# Side-chain changes in a minibinder against methyltransferase G

The target was ribosomal RNA small subunit methyltransferase G from Legionella pneumophila.

Target sequence: MIGNTKIKSLLEEGLTAFQLDAIGDLLLDFLLLLNKWNKTYNLTAIRDIETMVSKHLFDSLAILPWIKGNHIIDVGTGPGLPGIPLAIAKPDLQFVLLDSNGKKISFLNEVKRQLNIKNIEPIQIRVENYHPNQGFDTVISRAFSSLEQMIKWTEHLVAQDGLWLAMKGRFPDTELVPIHQTYRVERYAVPGIEGERCCVLINNTNKE

Starting minibinder: MEEAFERLVDRIYALAKKNPEAFSRFESYYNAYEGIQFTRHLMSPEELERAEREVMEKLEELLRELEAQ

Predicted complex (target, then binder):
């Protein structure tokens, strides 16, 4: 009980910095579900809710300014990170949450049902087999070993004017060398996380 | 292999959660393991075995460092 009060306080403090005060209760409900399921299914390495506030929620929300358009896919979403926090923060955008792991998709379907989140679509499929009718404005991923691999295996998903958003822990100088597309790198701090985070925004356009 | 991975994760988390540098390494290795599982069908059996072994070795090394403290 005391732990939940502290967790709610941490959420409120950080959400004010993001100007997202209104979604605190829904984000807390998500963490409670994640923590509950994590005891059985090991959906994440983080074993306590307090740490999840910064390492999962704030880390996810930090990339909001760079989401392009209104059709978004989170490739290799795992337990819905960053996809669920982003969808909660932006209820008018549409998020596809793709993973091939059945336990993770079962969790995401339960989150959708329990929290009544209408703008997410969990899909259990191998990424190379997913052929949607419409490309995505933003393709988010942290599941690939390199930016080149990410582009290779998700280029069929990105809209003509679309954007890849790759979440990285540190500046990926060697991964950028083979990239032919125009890109920029955004460095940012996350409340409750030591050090600097990095994401790479890659346009679906070649460098000239 | 999954049972060994989960035991390592639990043990390392308990020892590293108050050590930011160790925790950052732990997260990197955990995420690498999860990425391998997400892309496993894109690898040959030999590539998959090598990738999993390398991550497991890094996790075991981190645990040994933490236990020596």
């Amino acid at each position: 009980m005391i732990g939940n009060t502290k967790i709610k306080s941490l959420l409120e403090e950080g959400l004010t910095a993001f100007q997202l005060d209104a979604i605190g209760d829904l984000l807390l409900d998500f963490l409670l579900l994640l923590n509950k399921w994590n005891k059985t299914y090991n959906l994440t390495a983080i074993r306590d809710i307090e740490t999840m506030v910064s390492k999962h929620l704030f880390d996810s929300l930090a990339i909001l300014p760079w989401i392009k358009g209104n059709h978004i896919i989170d490739v290799g979403t795992g337990p819905g990170l960053p996809g669920i926090p982003l969808a909660i923060a932006k209820p008018d955008l549409q998020f596809v949450l793709l993973d091939s792991n059945g336990k993770k998709i079962s969790f995401l379907n339960e989150v959708k049902r329990q929290l009544n989140i209408k703008n997410i679509e969990p899909i259990q499929i191998r990424v190379e087999n997913y052929h949607p009718n419409q490309g995505f404005d933003t393709v988010i991923s942290r599941a690939f070993s390199s930016l080149e691999q990410m582009i290779k295996w998700t280029e069929h998903l990105v809209a003509q004017d679309g954007l890849w958003l790759a979440m990285k822990g540190r500046f990926p100088d060697t991964e950028l060398v083979p990239i032919h597309q125009t890109y920029r790198v955004e460095r940012y701090a996350v409340p409750g996380i030591e050090g600097e985070r990095c994401c790479v925004l890659i346009n679906n356009t070649n460098k000239e | 292999m999954e049972e060994a991975f989960e035991r390592l994760v639990d043990r390392i988390y308990a020892l590293a959660k108050k050590n930011p540098e160790a925790f950052s390494r732990f997260e990197s290795y955990y995420n690498a393991y999860e990425g391998i599982q997400f892309t496993r069908h894109l690898m040959s059996p030999e590539e998959l075995e090598r990738a999993e072994r390398e991550v497991m070795e890094k996790l075991e090394e981190l645990l040994r460092e933490l236990e020596a403290q």

All structures and outcomes described here are computed predictions, and none has been tested by experiment.

## 1. D10L+E27P+Y30N+F38H

The D10L+E27P+Y30N+F38H mutant's predicted engagement with the target fell far below that of the starting design, which remained the template (the best design so far).

In the template, D10 and E27 formed salt bridges with target R47 and K55, Y30 lay against target T44 and A45, and F38 filled a pocket including target V75, L98, V127 and F144. The mutant could not be placed reliably. It had given up complementary charges and nonpolar surface while acquiring a helix-disrupting proline, so no single cause could be identified.

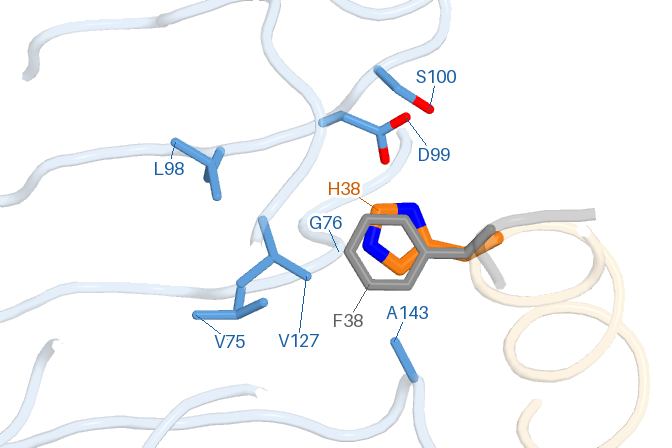
F38H is shown near target V75, L98, V127 and A143, with the old side chain gray, the new one orange and target residues blue. These views use one predicted model apiece and draw its polar contacts as dashes; the text follows the consensus of the predictions, so the two can differ.

## 2. E2I+F23W

When E2I+F23W was introduced into the template, predicted binding held about steady, and neither change was kept.

E2, in the first helix, had only grazed target K103, and isoleucine found no lasting partner. In the second helix, W23 met target I46 and K55 just as phenylalanine had, suggesting room for a larger ring. Binder E27 traded its salt bridge with target K55 for one with R197, also approaching the like-charged D59, and binder E6 lost its bridge to target R47.

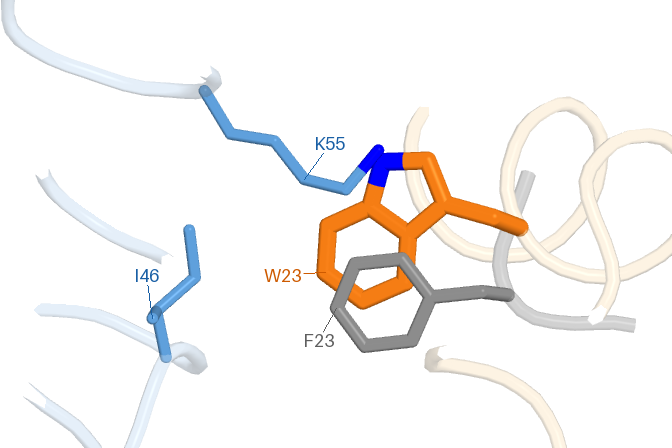
F23W is shown beside target I46 and K55.

## 3. Y13W+Y30K

What Y13W+Y30K did, basically, was reduce predicted binding severely. The template stood.

Y13 had rested against target I46 and R47 and hydrogen-bonded to D48, while Y30 covered target T44 and A45 in the same loop. No trustworthy binding mode emerged for the mutant. Tryptophan may have been too bulky, or lysine a poor substitute for a flat ring, but the two effects could not be separated.

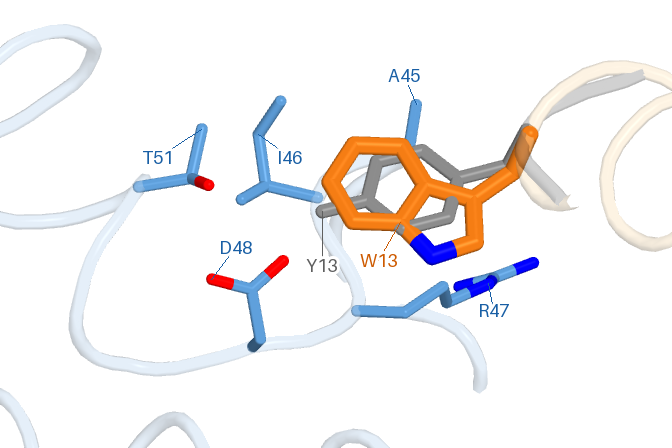
Y13W is shown near target I46, R47 and D48, with the mutant laid onto the template's pose.

## 4. G35A

With G35A, binding to the target rose, per the model, and this mutant became the template.

Glycine, in the second helix, had made only glancing contact with target A143. Alanine's methyl group reached the ring of target F144. The gain plausibly came from filling a small nonpolar gap, perhaps helped by alanine's greater preference for a helix.

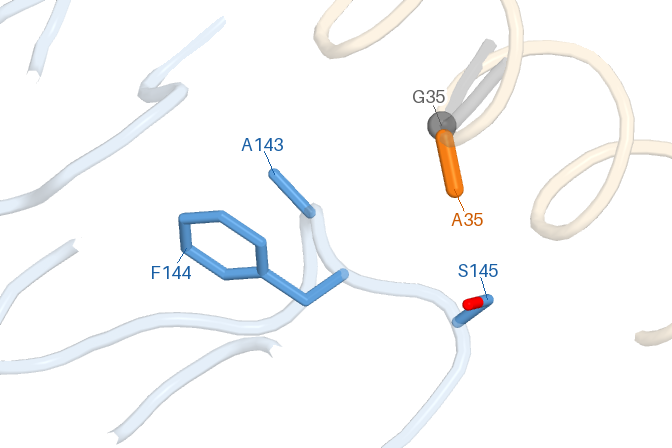
G35A is shown next to target A143, F144 and S145.

## 5. Y13K+F23D

The predicted outcome of Y13K+F23D for engagement of the target was a heavy loss, and both changes were dropped.

The two original rings both touched target I46, with Y13 also reaching target R47 and D48, and F23 reaching target K55. Neither charged replacement kept a stable contact, and the binder adopted another pose. Removing both rings probably left too little nonpolar surface to hold it against I46.

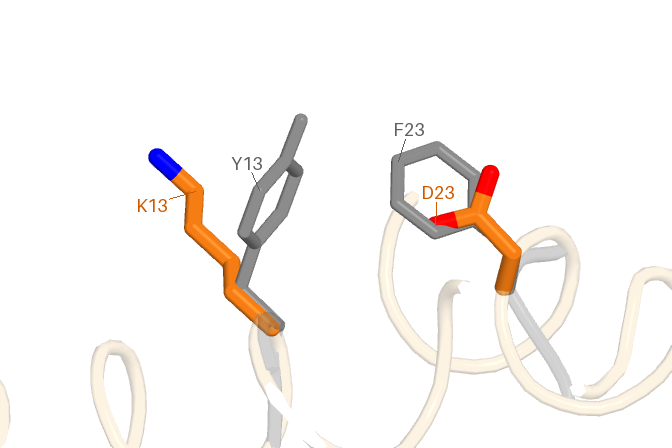
Y13K+F23D is shown with the old binder laid onto the new pose and no target residue near enough to draw.

## 6. Y13E

The Y13E mutant's engagement with the target faded sharply in the prediction, so the template was unchanged.

Glutamate still touched target R47 but lost tyrosine's contact with target I46 and its hydrogen bond to D48. Binder V9 and P20 also left target A45 and E194, and new hydrogen bonds from binder Y30 to target N42 and the T44 backbone did not compensate. This single change showed that position 13 mattered. An acid was probably ill suited both to covering an isoleucine and to sitting near an aspartate.

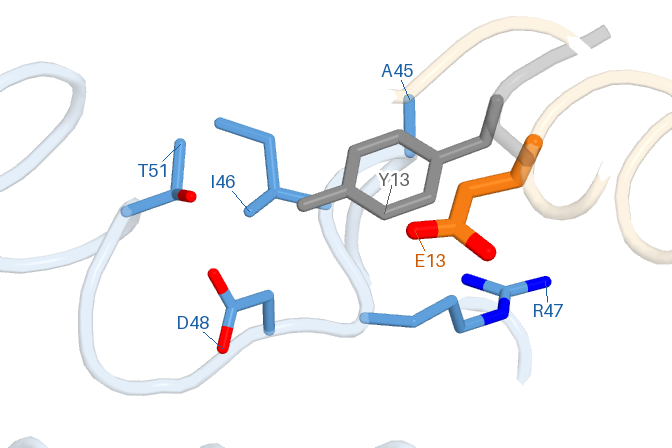
Y13E is shown beside target I46, R47 and D48.

## 7. F38H

When F38H alone was introduced into the template, predicted binding declined steeply, and phenylalanine was retained.

Histidine stayed against target A143 and F144 but no longer reached target V75, G76, L98 or V127. Binder A35 picked up target S145, with no apparent rescue. A smaller, more polar ring seemed unable to satisfy this largely hydrophobic pocket. This change could by itself have accounted for much of the first mutant's loss.

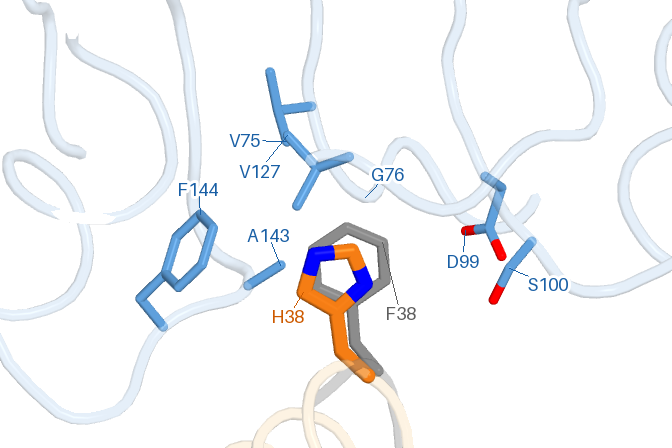
F38H is shown among target V75, G76, V127, A143 and F144.

## 8. E6H+F23Q+E27W+Y30E

The basic effect of E6H+F23Q+E27W+Y30E was to cut predicted binding drastically. None of these changes was carried forward.

H6 touched target N42 as glutamate had. Q23, however, lost target I46 and only brushed K55, while W27 lay against that lysine without being able to form a salt bridge. E30 kept target A45 but lost T44, and binder F26 also came away from A45. The second helix's hold on this loop had thinned in several places, with no one change clearly responsible.

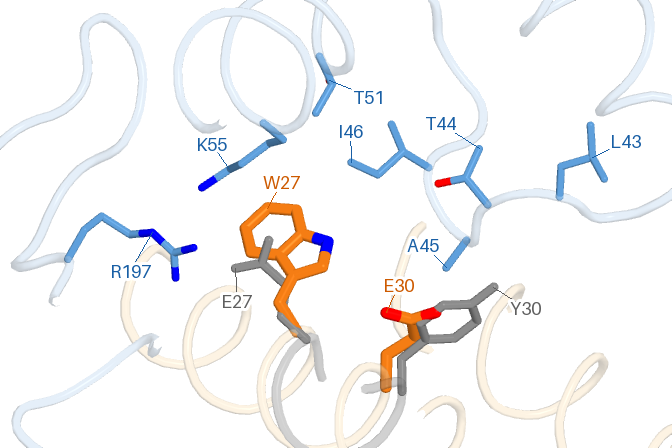
E27W and Y30E are shown near target T44, A45, I46 and K55.

## 9. Y13F+S28D+A35G+L42R

With Y13F+S28D+A35G+L42R, binding held roughly steady, per the model, and the template was kept.

F13 gave up the hydrogen bond to target D48 but lay against target I46, R47, D48 and T51, suggesting that tyrosine's ring mattered more than its hydroxyl. D28 formed a salt bridge with target R170, where serine had had no regular partner. Binder R42 kept leucine's contact with target W153 and paired with target E128. Returning to G35, however, sacrificed the contact with target F144. Since alanine had helped on its own, its removal may have cancelled gains elsewhere.

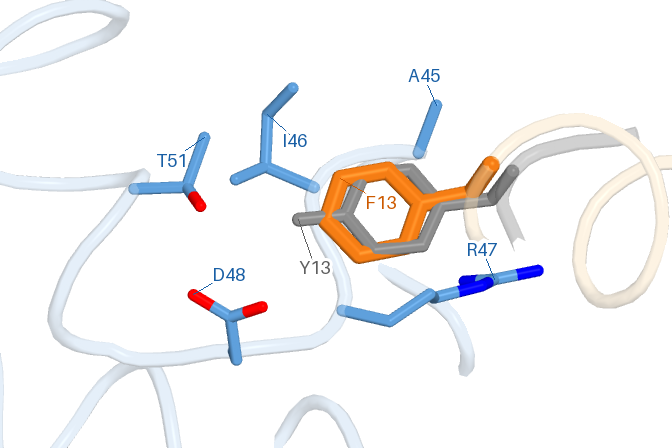
Y13F is shown against target I46, R47, D48 and T51.

## 10. N31D+L42G

The predicted outcome of N31D+L42G was an improvement in engagement, and both changes joined G35A in the template.

The changed residues themselves explained little. Neither asparagine nor aspartate at position 31 held a steady contact, and glycine largely gave up leucine's contact with target W153. Elsewhere, binder T39 reached W153 and binder E2 formed a salt bridge with target K103, while binder V9 loosened from target A45. The binder may have settled a little differently, but neither change could be credited alone.

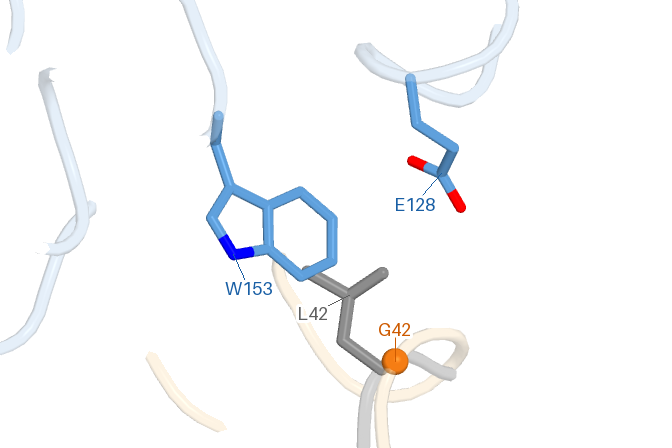
L42G is shown near target E128 and W153.

## 11. V9R

The V9R mutant's engagement with the target likely weakened, according to the prediction, so valine stayed.

V9, in the first helix, had lightly touched target A45 and R47. Arginine hydrogen-bonded to target N42 but brought its positive charge close to R47. Binder E6 lost N42, and binder E2 lost its bridge to target K103. Repulsion and these lost contacts probably outweighed the new hydrogen bonds, which included ones from binder Y13 and Y30.

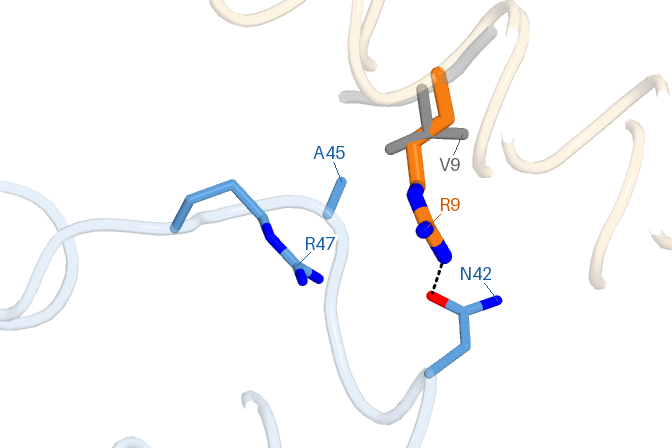
V9R is shown near target N42, A45 and R47.

## 12. E6W+Y13F+S24Q+S28D

When E6W+Y13F+S24Q+S28D was introduced, predicted binding improved, and this mutant became the template.

Where glutamate had touched only target N42, W6 spread across target N42, T44 and R47. F13 again exchanged a hydrogen bond for broader contact extending to target T51. Both serines had lacked steady partners, whereas Q24 skimmed target G169, R170 and R197, and D28 paired with R170. Binder D31 now formed a salt bridge with target R142, and binder V9 regained target A45, although binder Y30 lost a hydrogen bond to that residue's backbone. Wider aromatic coverage and complementary charge were both plausible contributors.

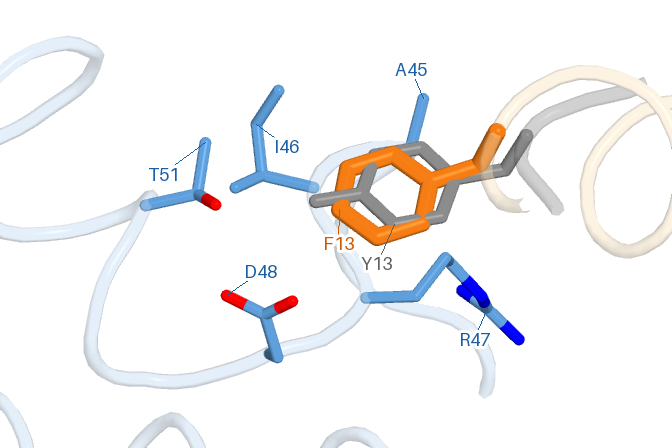
Y13F is shown alongside target I46, R47, D48 and T51.

## 13. R25H

What R25H did, basically, was leave predicted binding about as it was, and it was not adopted.

Arginine had been only marginally in contact with target R170, and histidine made no persistent contact. Position 25 appeared to lie at the rim of the interface, where this substitution mattered little.

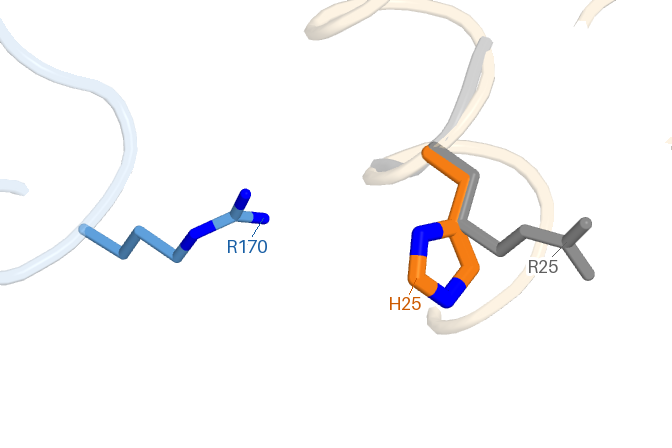
R25H is shown with target R170.

## 14. F23K+T39I

With F23K+T39I, binding dropped a long way, per the model, and the template stood.

K23 held neither of phenylalanine's partners, target I46 and K55, and may have been repelled by the latter. I39 kept target W153 but lost threonine's contact with target F144. Binder F13 also slipped from target D48 and T51, and binder P20 from target E194, while W6 gained target A45. Either change could have driven the loss.

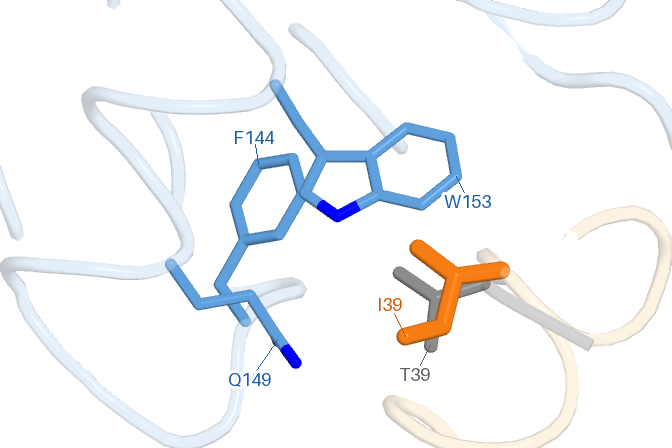
T39I is shown near target F144, Q149 and W153.

## 15. K17R+Q24S+E27K+D31E

For K17R+Q24S+E27K+D31E, the predicted outcome was a large loss of engagement, and all four changes were discarded.

In the template, K17, E27 and D31 formed salt bridges with target D48, K55 and R142, respectively. The mutant docked differently: R17 paired with target E128, K27 with target D99, and S24 hydrogen-bonded to target N101, while E31 only skirted target R142 and the loop around T44. Reversing the charge opposite K55 was a plausible trigger, though it was not tested alone. New salt bridges in another pose were no guarantee of a better design.

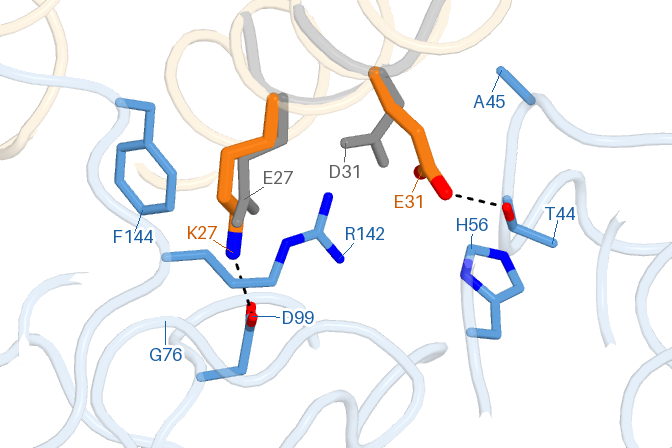
E27K and D31E are shown near target T44, D99, R142 and F144, with the old binder laid onto the new pose.

## 16. T39N+H41W

The T39N+H41W mutant's predicted engagement with the target faded, and the template was retained.

Threonine had sat against target F144 and W153, whereas asparagine lost W153 and only brushed target A143, F144 and Q149. W41 still touched target R126 but lacked histidine's hydrogen bond to it. Both changes removed an interaction, so either might have contributed.

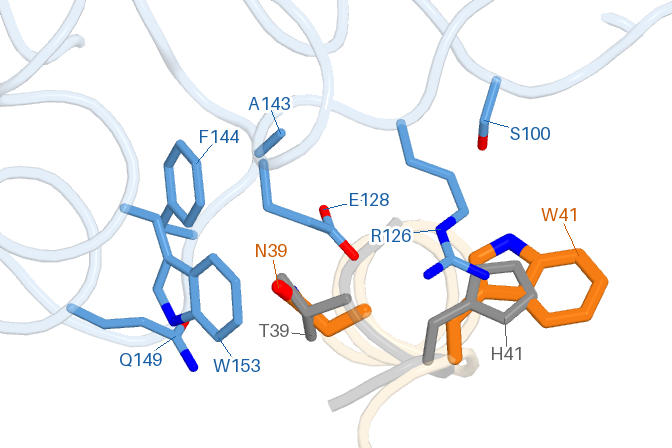
T39N and H41W are shown near target R126, F144, Q149 and W153.

## 17. W6E+T39A

When W6E+T39A was introduced into the template, predicted binding declined, so W6 and T39 stayed.

The restored glutamate touched target N42 and formed a salt bridge with R47, but lost tryptophan's contact with target T44. A39 kept target W153 but not F144. Binder A35 also lost F144, and binder F38 lost target L98. Reduced coverage at both sites seemed to outweigh the salt bridge, although the value of W6 alone remained unresolved.

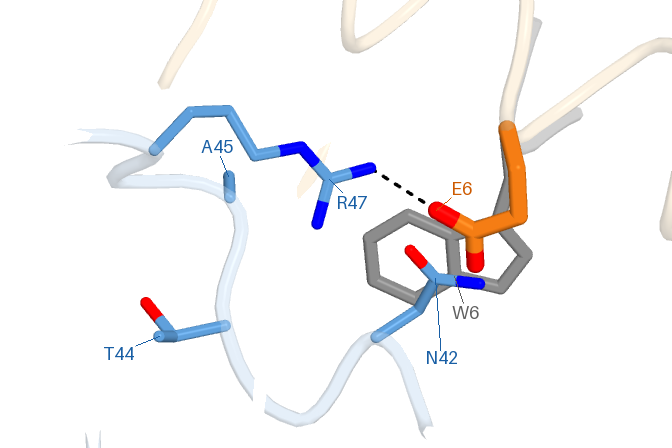
W6E is shown near target N42, T44, A45 and R47.

## 18. F23E

In essence, F23E left predicted binding where it had been, and the template was unchanged.

Glutamate gave up the ring's contact with target I46 but formed a salt bridge with target K55. Binder E27 moved from that lysine to target R142 and R197. Charge pairing apparently made up for lost nonpolar contact. A ring at position 23 was therefore not essential, and the earlier losses involving F23D, F23Q and F23K may have owed much to their accompanying changes.

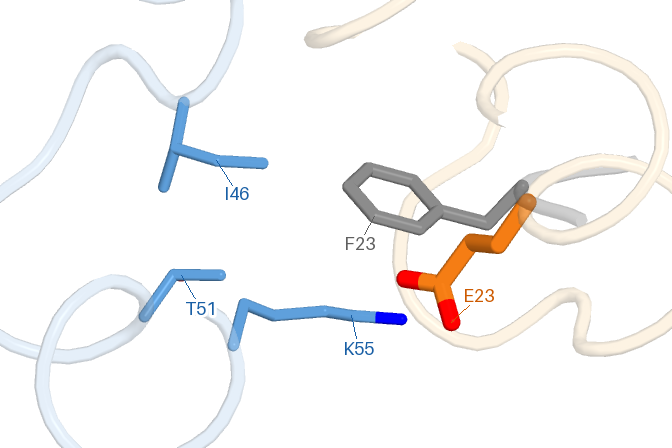
F23E is shown near target I46, T51 and K55.

## The final design and what the target favored

The best design was mutant 12, which carried E6W+Y13F+S24Q+S28D+N31D+G35A+L42G. Its predicted binding was far better than that of the start, and its interface was modelled with confidence.

Final sequence: MEEAFWRLVDRIFALAKKNPEAFQRFEDYYDAYEAIQFTRHGMSPEELERAEREVMEKLEELLRELEAQ

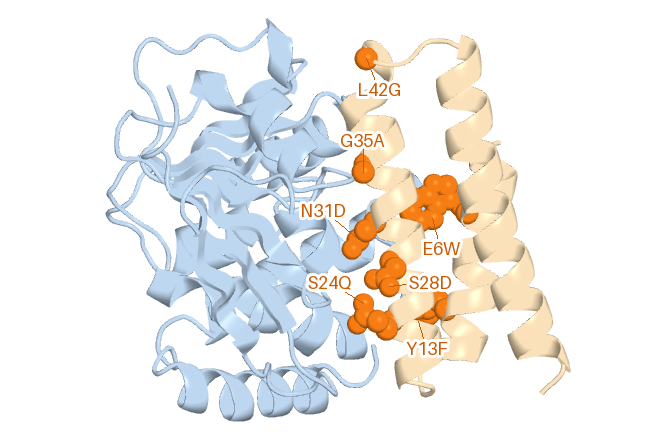
The whole final complex is shown with the target pale blue, the binder pale orange and the side chains that differ from the start as orange spheres.

The predictions favored two aromatic anchors: F38 in the pocket of target V75, L98, V127 and F144, and phenylalanine or tyrosine at position 13 against target I46 and R47. They also favored alanine over glycine at position 35, beside target F144. These preferences had the clearest support, from single changes.

Evidence for the remaining positions came mostly from combined changes. The predictions favored W6 and Y30 covering the target loop around T44, T39 against target F144 and W153, and H41 hydrogen-bonding to target R126. Binder acids D10, E27, D28, D31 and E34 matched target R47, K55, R170, R142 and K104, respectively, while binder K17 matched target D48. Position 23 accepted either a large ring or a glutamate paired with target K55.

The predictions argued against histidine at position 38, an acid at position 13 and arginine at position 9, close to target R47. Less conclusively, they disfavored lysine at position 23 or 27, facing target K55, and replacement of Y30 or T39.